Swapping residues in an antibody against a bacterial PIN domain nuclease

The target is a bacterial PIN domain nuclease: MKDKVFIDTNIFVYAFLKNKSNRIEFQKNKCARELLKNLSNNNINTISTQVCGEYYSALSKYKIPDKTIQQSLDSILEATKVQAITKNSIIKCLSLKNKYNYSYWDSLILSSALESGSSILYSEDMQNNQIINGHLTIKNPFYEILL

The starting antibody Fv, numbered sequentially along its heavy (H:) and light (L:) chains, with target residues left unprefixed, is: VH: DVQLQESGPSLVKPSQTLSLTCSVTGDAVNSLYISWIRKFPGNRLEYMGYVFFEGSTYYNPSLKSRISITRDTSKNQYYLDLNSVTTEDTATYYCANSYLGYWGQGTLVTVSA VL: DIVLTQSPATLSVTPGNSVSLSCRASQSVEEDLHWYQQKSHESPRLLIKYADMSESGIPSRFRGRGRGTRFRLSINSVETEDFGMYFCQQSNSFPYTFGGGTKLEIK

Predicted starting complex, target first:
Amino acid sequence: MKDKVFIDTNIFVYAFLKNKSNRIEFQKNKCARELLKNLSNNNINTISTQVCGEYYSALSKYKIPDKTIQQSLDSILEATKVQAITKNSIIKCLSLKNKYNYSYWDSLILSSALESGSSILYSEDMQNNQIINGHLTIKNPFYEILL
Amino acid sequence: DVQLQESGPSLVKPSQTLSLTCSVTGDAVNSLYISWIRKFPGNRLEYMGYVFFEGSTYYNPSLKSRISITRDTSKNQYYLDLNSVTTEDTATYYCANSYLGYWGQGTLVTVSA
Amino acid sequence: DIVLTQSPATLSVTPGNSVSLSCRASQSVEEDLHWYQQKSHESPRLLIKYADMSESGIPSRFRGRGRGTRFRLSINSVETEDFGMYFCQQSNSFPYTFGGGTKLEIK
């Protein structure tokens, strides 16, 4: 095993949504699918119960049929280790929010990533290459696409 | 602007290990992965393998266990080692970013006694 | 391994005329087919990604099309700067592979 990684919600959303008519979104789909394939072959993939809920909600907004969403989420659950949100998760979340000035929800992702023992967080929404508490590196896998 | 550049010896003897460095600058520093590709005499290109930012690698099965790709993220440098070389490994070696949008200039490596 | 077969091996053209280069895959690569140009003493240059998406800064006379196993690169009104080698490459299945190339040369 290489590094333990934590995967944020949008990675899975982009891997699901293939939109040929939007060049940027289409490329994010290809990037996300390649990343998830590489990670499934080489690393322990960690998510949180927050990621599960956000994924369901995001696909619902795109009017994806509910049966399809549940099948997709089942596949994610089988392929990942799921970190539960606990009282301690929330306590750490508030500390991280104060220290790094991210939103509550982003800070909860950071809290879960740290608690899982991950060294890398793949996320579009946070600062690329930022190091959290000296241990967790945030990587935006879509950075090259936006250039 | 050059954002990837290969360096290393231009001549390697058979049975030795070919070692190359890819130095990455500019926008290519943010690559999801760095690839190594070689071009043989006669214009045949071969994708050799890659290394992702988190250190996971993929190697072309045609190179079996002869190939190793490693990285030093503090130096933005990526390394190719190809052991037990023969004259058939004579080629121009390139490194490239994700999606092969940026390529280095390439370095010709000749394997000869 | 997915074999990419490019044809013709050499294509002679008078500047101002249009050409079409072919790339055929031994099995479906969906749209995961990319086109590169390589001039003498230069590195490959990405022209078209995902069959039909032009890379930034590529002249509009270069156009790609195809899906599955059959792909083409069209160059409308060839200019003298366009002569060189053209390669297709697939990223659908490991290992990624390249075609053997088409040499575009002046007639």
């Amino acid at each position: 095993m290489k590094d333990k990684v934590f995967i944020d919600t949008n990675i899975f959303v982009y891997a699901f949504l293939k939109n040929k008519s939007n060049r940027i979104e289409f490329q994010k789909n290809k990037c996300a699918r390649e990343l998830l394939k590489n990670l499934s072959n080489n690393n322990i993939n960690t998510i949180s119960t927050q990621v599960c809920g956000e994924y369901y909600s995001a696909l619902s907004k795109y009017k994806i049929p509910d049966k399809t969403i549940q099948q997709s989420l089942d596949s994610i659950l089988e392929a990942t280790k799921v970190q539960a949100i606990t009282k301690n998760s929330i306590i750490k979340c508030l500390s991280l929010k104060n220290k790094y000035n991210y939103s509550y929800w982003d800070s909860l992702i950071l809290s879960s990533a740290l608690e899982s023992g991950s060294s890398i967080l793949y996320s579009e929404d946070m600062q690329n290459n930022q190091i959290i508490n000296g241990h967790l590196t945030i990587k935006n896998p879509f950075y090259e696409i936006l250039l | 602007d050059v954002q990837l550049q290969e360096s290393g010896p231009s001549l390697v003897k058979p049975s030795q290990t070919l070692s190359l460095t890819c130095s990455v600058t500019g926008d290519a520093v943010n690559s999801l992965y760095i690839s190594w590709i070689r071009k043989f005499p006669g214009n045949r290109l071969e994708y050799m393998g890659y290394v992702f930012f988190e250190g996971s690698t993929y190697y072309n099965p045609s190179l079996k266990s002869r190939i190793s790709i490693t990285r030093d993220t503090s130096k933005n440098q990526y390394y190719l080692d190809l052991n037990s070389v023969t004259t058939e490994d004579t080629a121009t070696y390139y490194c490239a970013n994700s999606y092969l949008g940026y390529w280095g200039q390439g370095t010709l490596v000749t394997v000869s006694a | 391994d997915i074999v990419l077969t490019q044809s013709p091996a050499t294509l002679s053209v008078t500047p101002g005329n249009s050409v079409s280069l072919s790339c055929r895959a031994s099995q479906s690569v969906e749209e995961d087919l990319h086109w590169y140009q390589q001039k003498s003493h230069e590195s490959p240059r990405l022209l078209i990604k995902y069959a039909d998406m032009s890379e930034s800064g590529i002249p509009s006379r270069f156009r790609g099309r195809g899906r599955g196993t059959r792909f083409r690169l069209s160059i409308n009104s060839v200019e003298t700067e366009d002569f060189g080698m053209y390669f297709c490459q697939q990223s659908n299945s490991f290992p990624y592979t390249f075609g053997g190339g088409t040499k575009l040369e002046i007639k």

Every structure and binding outcome here is a prediction drawn from a modeled interface, not a measurement.

The first variant changes L:glutamate 31 to arginine and L:tyrosine 50 to leucine. L:Glu31 forms salt bridges with Lys18 and Lys30, and both binder residues rest against Phe26 and Lys30. What the pair does to predicted binding is weaken it severely. No reliable pose emerges. A positive charge facing lysines is a plausible cause, though the lost aromatic ring may also matter.

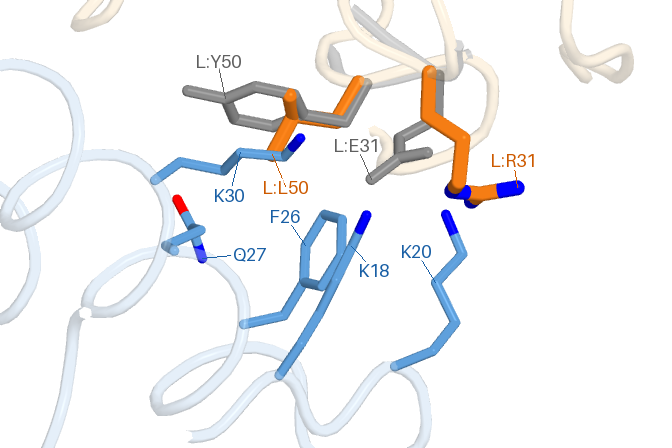
L:Glutamate 31 to arginine and L:tyrosine 50 to leucine, overlaid on the earlier pose near Lys18, Phe26 and Lys30, with old side chains gray, new ones orange and target residues blue. Each close-up shows one of several predicted models, with close polar atoms joined by dashes; the text counts only contacts that most of the models share.

The starting antibody remains the working design, and next receives H:serine 56 to phenylalanine and L:tyrosine 50 to glutamine. H:Ser56 hydrogen-bonds to Asn38 and touches Asn42, while L:Tyr50 lies on Phe26 and Lys30. Introduced together, the swaps give a predicted affinity that is badly compromised. Again the pose is uncertain. Both variants so far remove L:Tyr50, which suggests its ring matters, but neither isolates it.

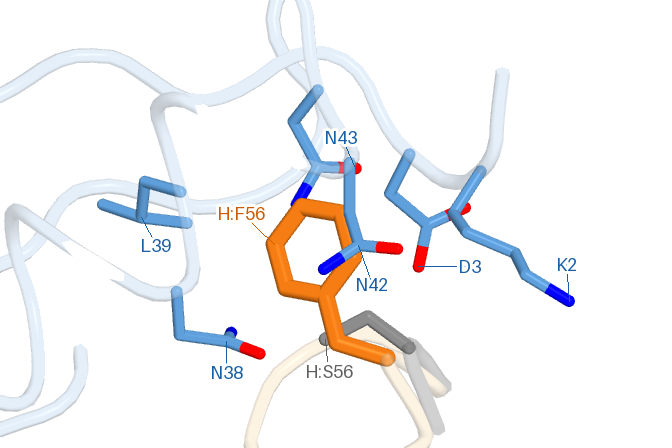
H:Serine 56 to phenylalanine, overlaid on the earlier pose near Asn38 and Asn42.

Another variant takes H:serine 56 to methionine and L:glutamate 31 to aspartate, altering the Asn38 hydrogen-bond partner and the acid between Lys18 and Lys30. In the model, it should bind about as well as the working design, which stays unchanged. The pose shifts: H:Met56 lies against Leu35 and Asn38, and L:Asp31 pairs with Lys18 and Lys20. H:Tyr50 gains contact with Glu34 as H:Asn30 loses Asn128, Asn129 and Tyr143, so gains and losses may cancel.

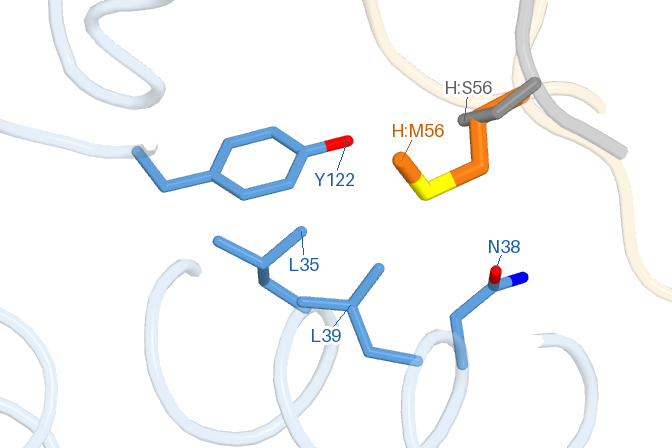
H:Serine 56 to methionine near Leu35 and Asn38, with the old binder overlaid on the new pose.

In the third light-chain loop, L:phenylalanine 94 to tyrosine adds a hydroxyl to a ring that leans on Lys37. If you make this swap, predicted binding stays put, and it is not kept. L:Tyr94 retains Lys37 and hydrogen-bonds to Glu34. That acid already has tyrosine partners, so another may add little.

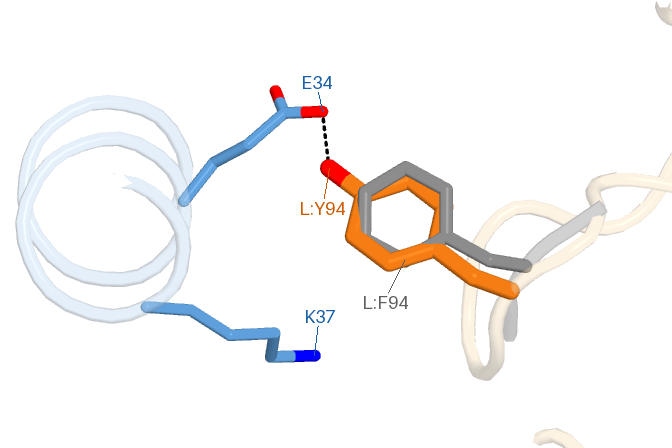
L:Phenylalanine 94 to tyrosine beside Glu34 and Lys37.

In the second heavy-chain loop, H:serine 56 to glycine comes with H:tyrosine 58 to asparagine. The serine contacts Asn38 and Asn42, while the tyrosine has no lasting target contact. What these swaps do to predicted binding is strengthen it, and both enter the working design. H:Gly56 only grazes the asparagines, H:Asn58 makes no steady contact, and nearby H:Phe52 gains Glu34. Glycine may let the loop settle differently, but the contacts give no clear explanation and neither swap can claim the gain alone.

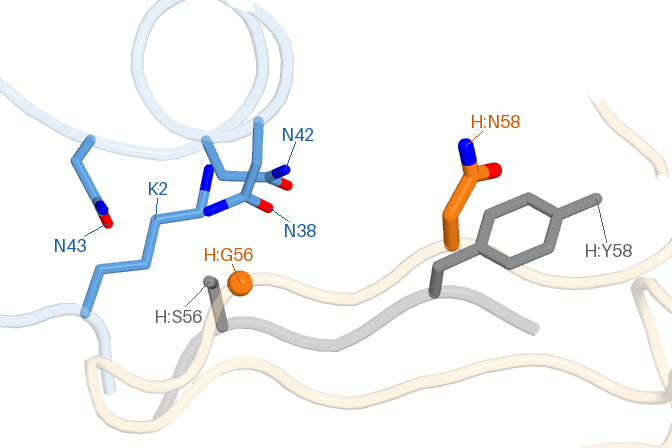
H:Serine 56 to glycine and H:tyrosine 58 to asparagine, with Asn38 and Asn42.

L:Methionine 53 to tryptophan enlarges a side chain in the second light-chain loop that sits against Arg23 and Phe26. Introduced into the binder, it gives a predicted affinity that is conserved, so methionine stays. The broad ring keeps both partners and reaches Lys20 and Gln27, yet the wider contact brings no evident benefit in this pose.

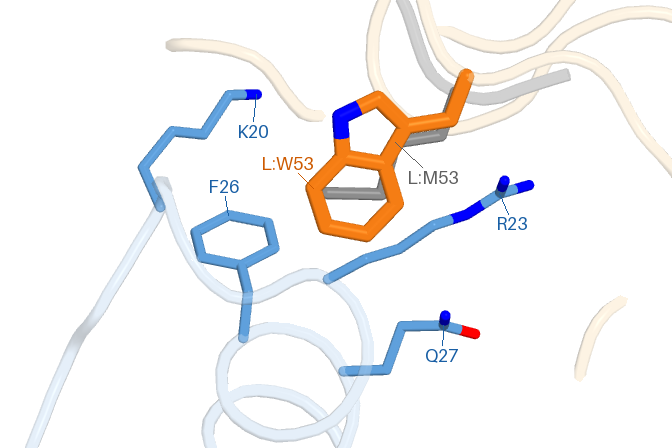
L:Methionine 53 to tryptophan among Lys20, Arg23, Phe26 and Gln27.

The next variant changes H:leucine 32 to threonine and H:tyrosine 33 to glutamate in the first heavy-chain loop. H:Leu32 nestles against Leu35 and Pro141, its backbone bonded to Glu144, and H:Tyr33 touches and hydrogen-bonds to Glu34. This variant is predicted to bind far less tightly than the working design and is dropped. It has no dependable pose. Placing an acid beside Glu34 probably causes repulsion, and threonine offers less nonpolar surface than leucine; either could contribute.

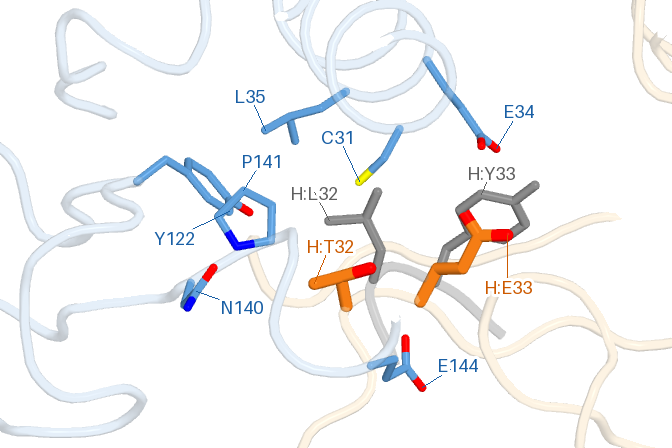
H:Leucine 32 to threonine and H:tyrosine 33 to glutamate near Glu34, Leu35, Pro141 and Glu144.

L:Tyrosine 96 to histidine shortens another hydrogen-bond partner of Glu34. If you make this swap, computed binding holds steady, and the working design keeps its tyrosine. The histidine hardly reaches Glu34, suggesting that this bond contributes little, perhaps because water can replace it.

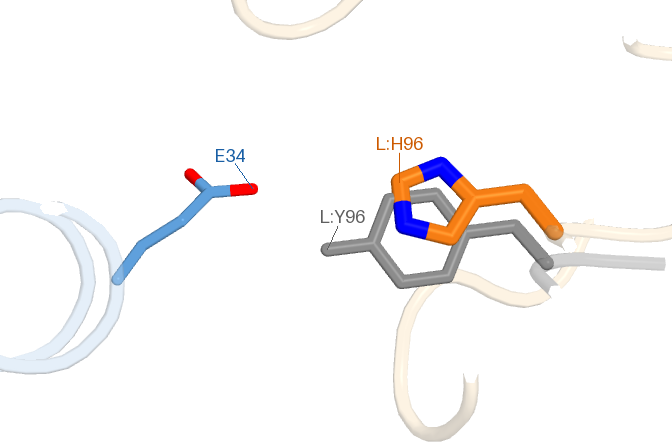
L:Tyrosine 96 to histidine beside Glu34.

H:Glycine 56 to methionine is then paired with L:methionine 53 to phenylalanine. The glycine skims Asn38 and Asn42, and the original methionine contacts Arg23 and Phe26. What the combination does to predicted binding is weaken it, so neither swap is kept. L:Phe53 has the same partners as before, while H:Met56 spreads across Lys2, Asn38, Leu39, Asn42 and Ile44, and H:Phe52 loses Glu34. Added bulk may unsettle the loop, though methionine was tolerated there in a shifted pose and the phenylalanine could share the blame.

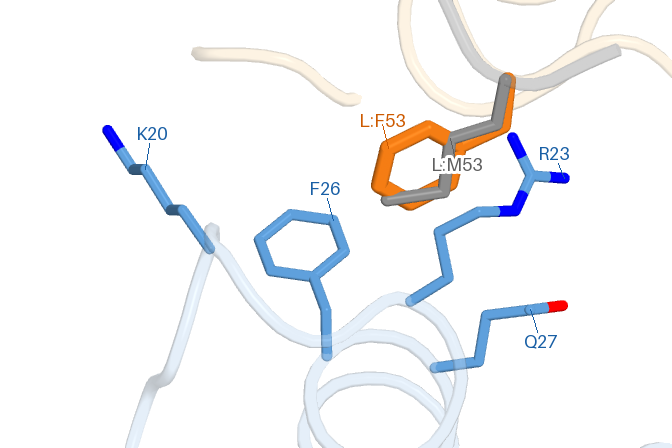
L:Methionine 53 to phenylalanine near Arg23 and Phe26.

Now come H:phenylalanine 52 to tyrosine and H:glutamate 54 to serine. H:Phe52 lies along Glu34, Leu35 and Asn38. H:Glu54 presses on Val5, Leu39 and Tyr122, hydrogen-bonds to Asn38 and Tyr122, and meets Asp3 backbone to backbone. Introduced together, the swaps give a predicted affinity that is improved, and both are carried forward.

H:Tyr52 keeps Leu35 and Asn38, while H:Ser54 hydrogen-bonds to Tyr122 and, through the backbone, to Asn43. The first heavy-chain loop gains bonds to Lys139 and Tyr143, although H:Tyr33 lets go of Glu34. Serine may help by removing a charge from partly nonpolar surroundings, where shedding water is costly.

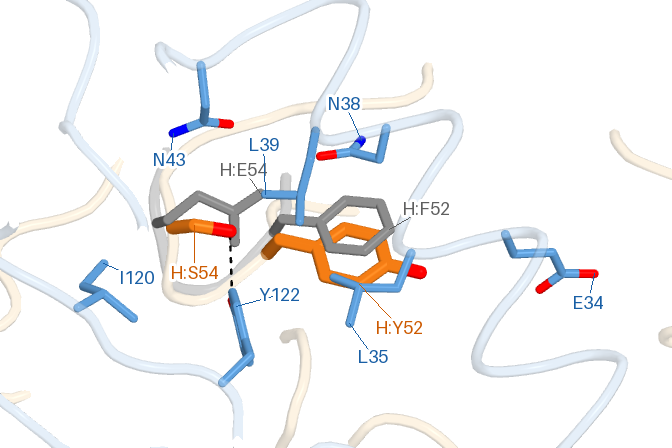
H:Phenylalanine 52 to tyrosine and H:glutamate 54 to serine, with Leu35, Asn38, Asn43 and Tyr122.

L:Methionine 53 to tryptophan returns on this updated background, where the methionine touches only Arg23. According to the model, the variant should bind more tightly than the working design, and so replaces it. The ring now lies against Arg23 and Ile24, and H:Ser31 gains a backbone hydrogen bond to Lys139. Tryptophan suits both an arginine's flat charged group and a nonpolar neighbor. Since the same swap was neutral earlier, its value seems to depend on how the heavy chain seats the antibody.

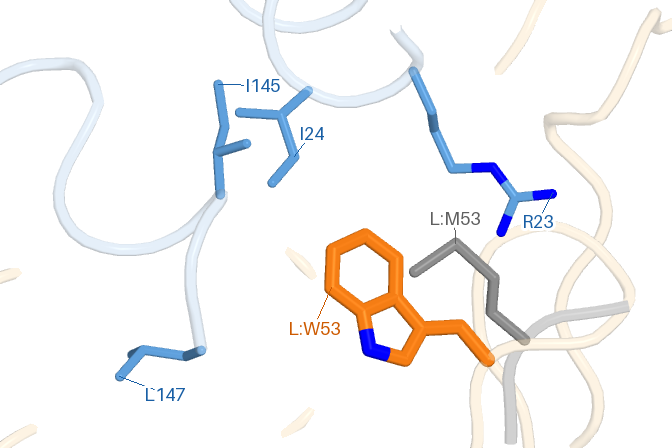
L:Methionine 53 to tryptophan beside Arg23 and Ile24.

H:Serine 54 to glutamate restores the original residue where serine bonds to Asn43 and Tyr122. If you make this swap, predicted binding goes down sharply, so serine stays. The glutamate again hydrogen-bonds to Asn38 and Tyr122 and presses on Val5 and Leu39, but the Asn43 bond is gone. This single change shows that serine matters in this background, probably because those hydrogen bonds cannot repay the cost of partly burying an acid.

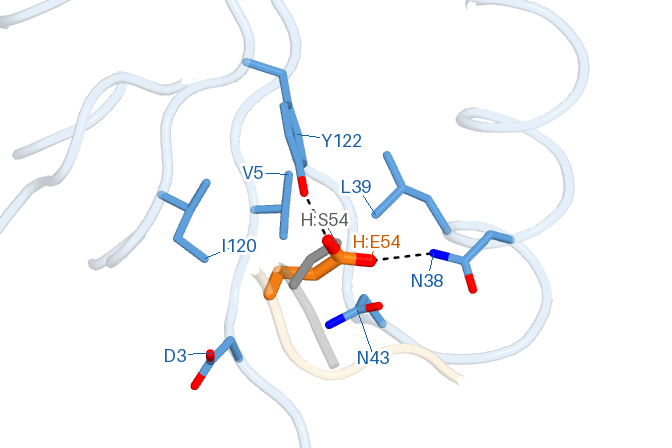
H:Serine 54 to glutamate among Val5, Asn38, Leu39, Asn43 and Tyr122.

Near the target's C-terminus, H:tyrosine 99 to phenylalanine accompanies L:lysine 49 to glutamine. H:Tyr99 rests on Glu144 and Leu147, and the framework residue L:Lys49 hydrogen-bonds to the Leu147 backbone. What these swaps do to predicted binding is weaken it greatly, and both are set aside. H:Phe99 touches Glu144 and Ile145, while L:Gln49 only brushes Gln27. Both lose Leu147, so holding the end of the target chain may be important, though their separate shares are unknown.

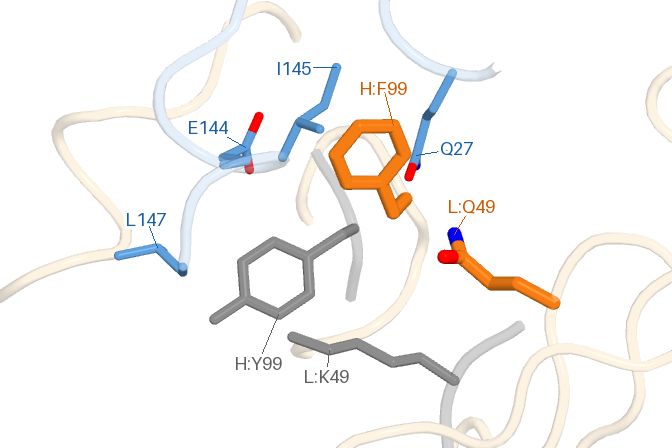
H:Tyrosine 99 to phenylalanine and L:lysine 49 to glutamine near Gln27, Glu144, Ile145 and Leu147.

H:Leucine 32 to aspartate alters a residue that now sits against Tyr122 and Pro141, with its backbone bonded to Glu144. Introduced into the binder, it gives a predicted affinity that is compromised, and leucine is retained. Aspartate keeps Pro141 and the backbone bond but loses Tyr122. A short, charged side chain probably suits this nonpolar spot poorly, especially near another acid.

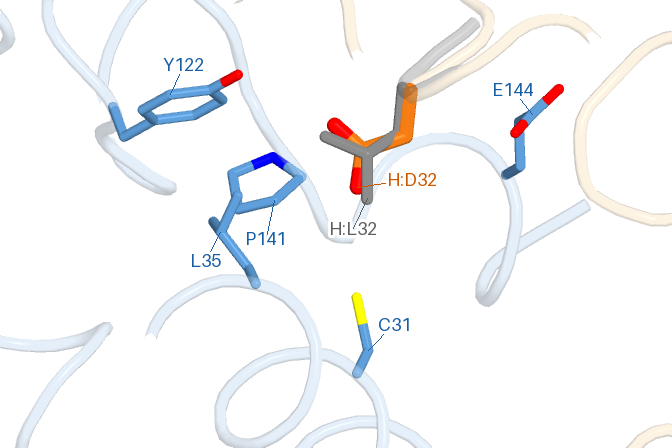
H:Leucine 32 to aspartate near Tyr122, Pro141 and Glu144.

H:Tyrosine 52 to arginine is combined with L:aspartate 52 to glutamate. The tyrosine covers Leu35 and Asn38, and the aspartate forms a salt bridge with Arg23. This variant is expected to bind much less tightly than the working design and is not adopted. H:Arg52 touches the same residues, but L:Glu52 scarcely meets Arg23. The pose shifts, and the first heavy-chain loop loses bonds to Lys139 and Tyr143. Either the charge beside Leu35 or the lengthened acid could be responsible.

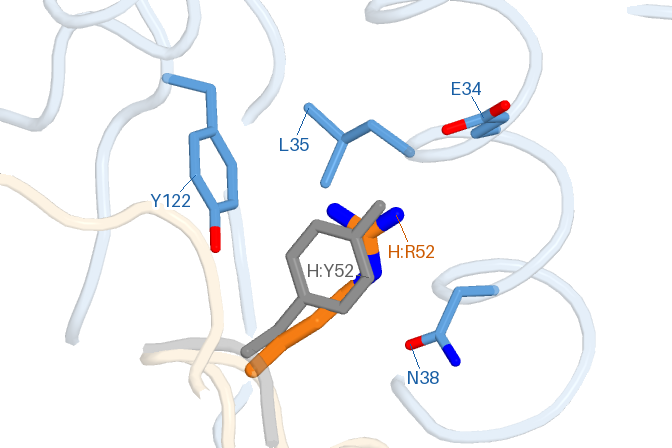
H:Tyrosine 52 to arginine near Leu35 and Asn38.

The best design overall carries H:Tyr52, H:Ser54, H:Gly56, H:Asn58 and L:Trp53. Its interface is modeled with confidence, and it is predicted to bind far better than the starting antibody. Its sequence is: VH: DVQLQESGPSLVKPSQTLSLTCSVTGDAVNSLYISWIRKFPGNRLEYMGYVYFSGGTNYNPSLKSRISITRDTSKNQYYLDLNSVTTEDTATYYCANSYLGYWGQGTLVTVSA VL: DIVLTQSPATLSVTPGNSVSLSCRASQSVEEDLHWYQQKSHESPRLLIKYADWSESGIPSRFRGRGRGTRFRLSINSVETEDFGMYFCQQSNSFPYTFGGGTKLEIK

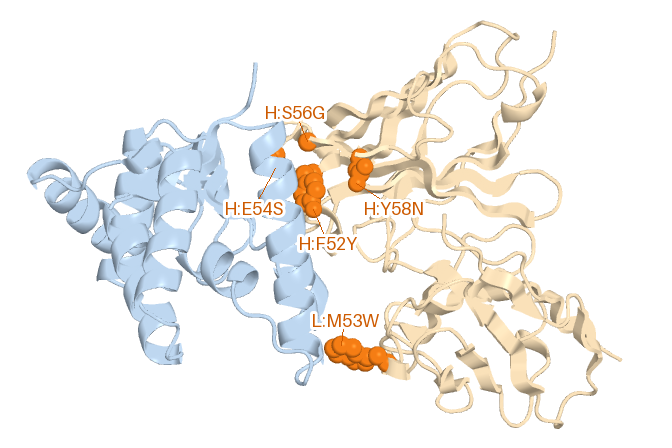
The whole final complex, with the target pale blue, the binder pale orange and side chains that differ from the start as orange spheres.

Against this target, the predictions favor a small, uncharged hydrogen-bonding residue at H:54, facing Asn43 and Tyr122, and a nonpolar one at H:32, against Tyr122 and Pro141. With the heavy chain so seated, they favor tryptophan at L:53 over Arg23 and Ile24. Paired swaps give weaker support for an aromatic ring at H:52 and L:50, glycine at H:56, a short acid at L:52, and keeping H:Tyr99 and L:Lys49 near Leu147.

The modeled interface also rests on positions never varied: H:Phe53 against Ile120, Thr137 and Lys139, polar residues of the first and third heavy-chain loops bonding to Asn128, Asn129, Tyr143 and Glu144, H:Arg71 pairing with Asp3, and L:Glu30 and L:Asp32 pairing with Lys30. The predictions argue against acids at H:32 and H:54 and, less directly, against placing like charges beside Glu34 or the target's lysines. They also show that extra contacts alone need not improve a design, and that a neutral swap is worth retrying once the rest of the interface has changed.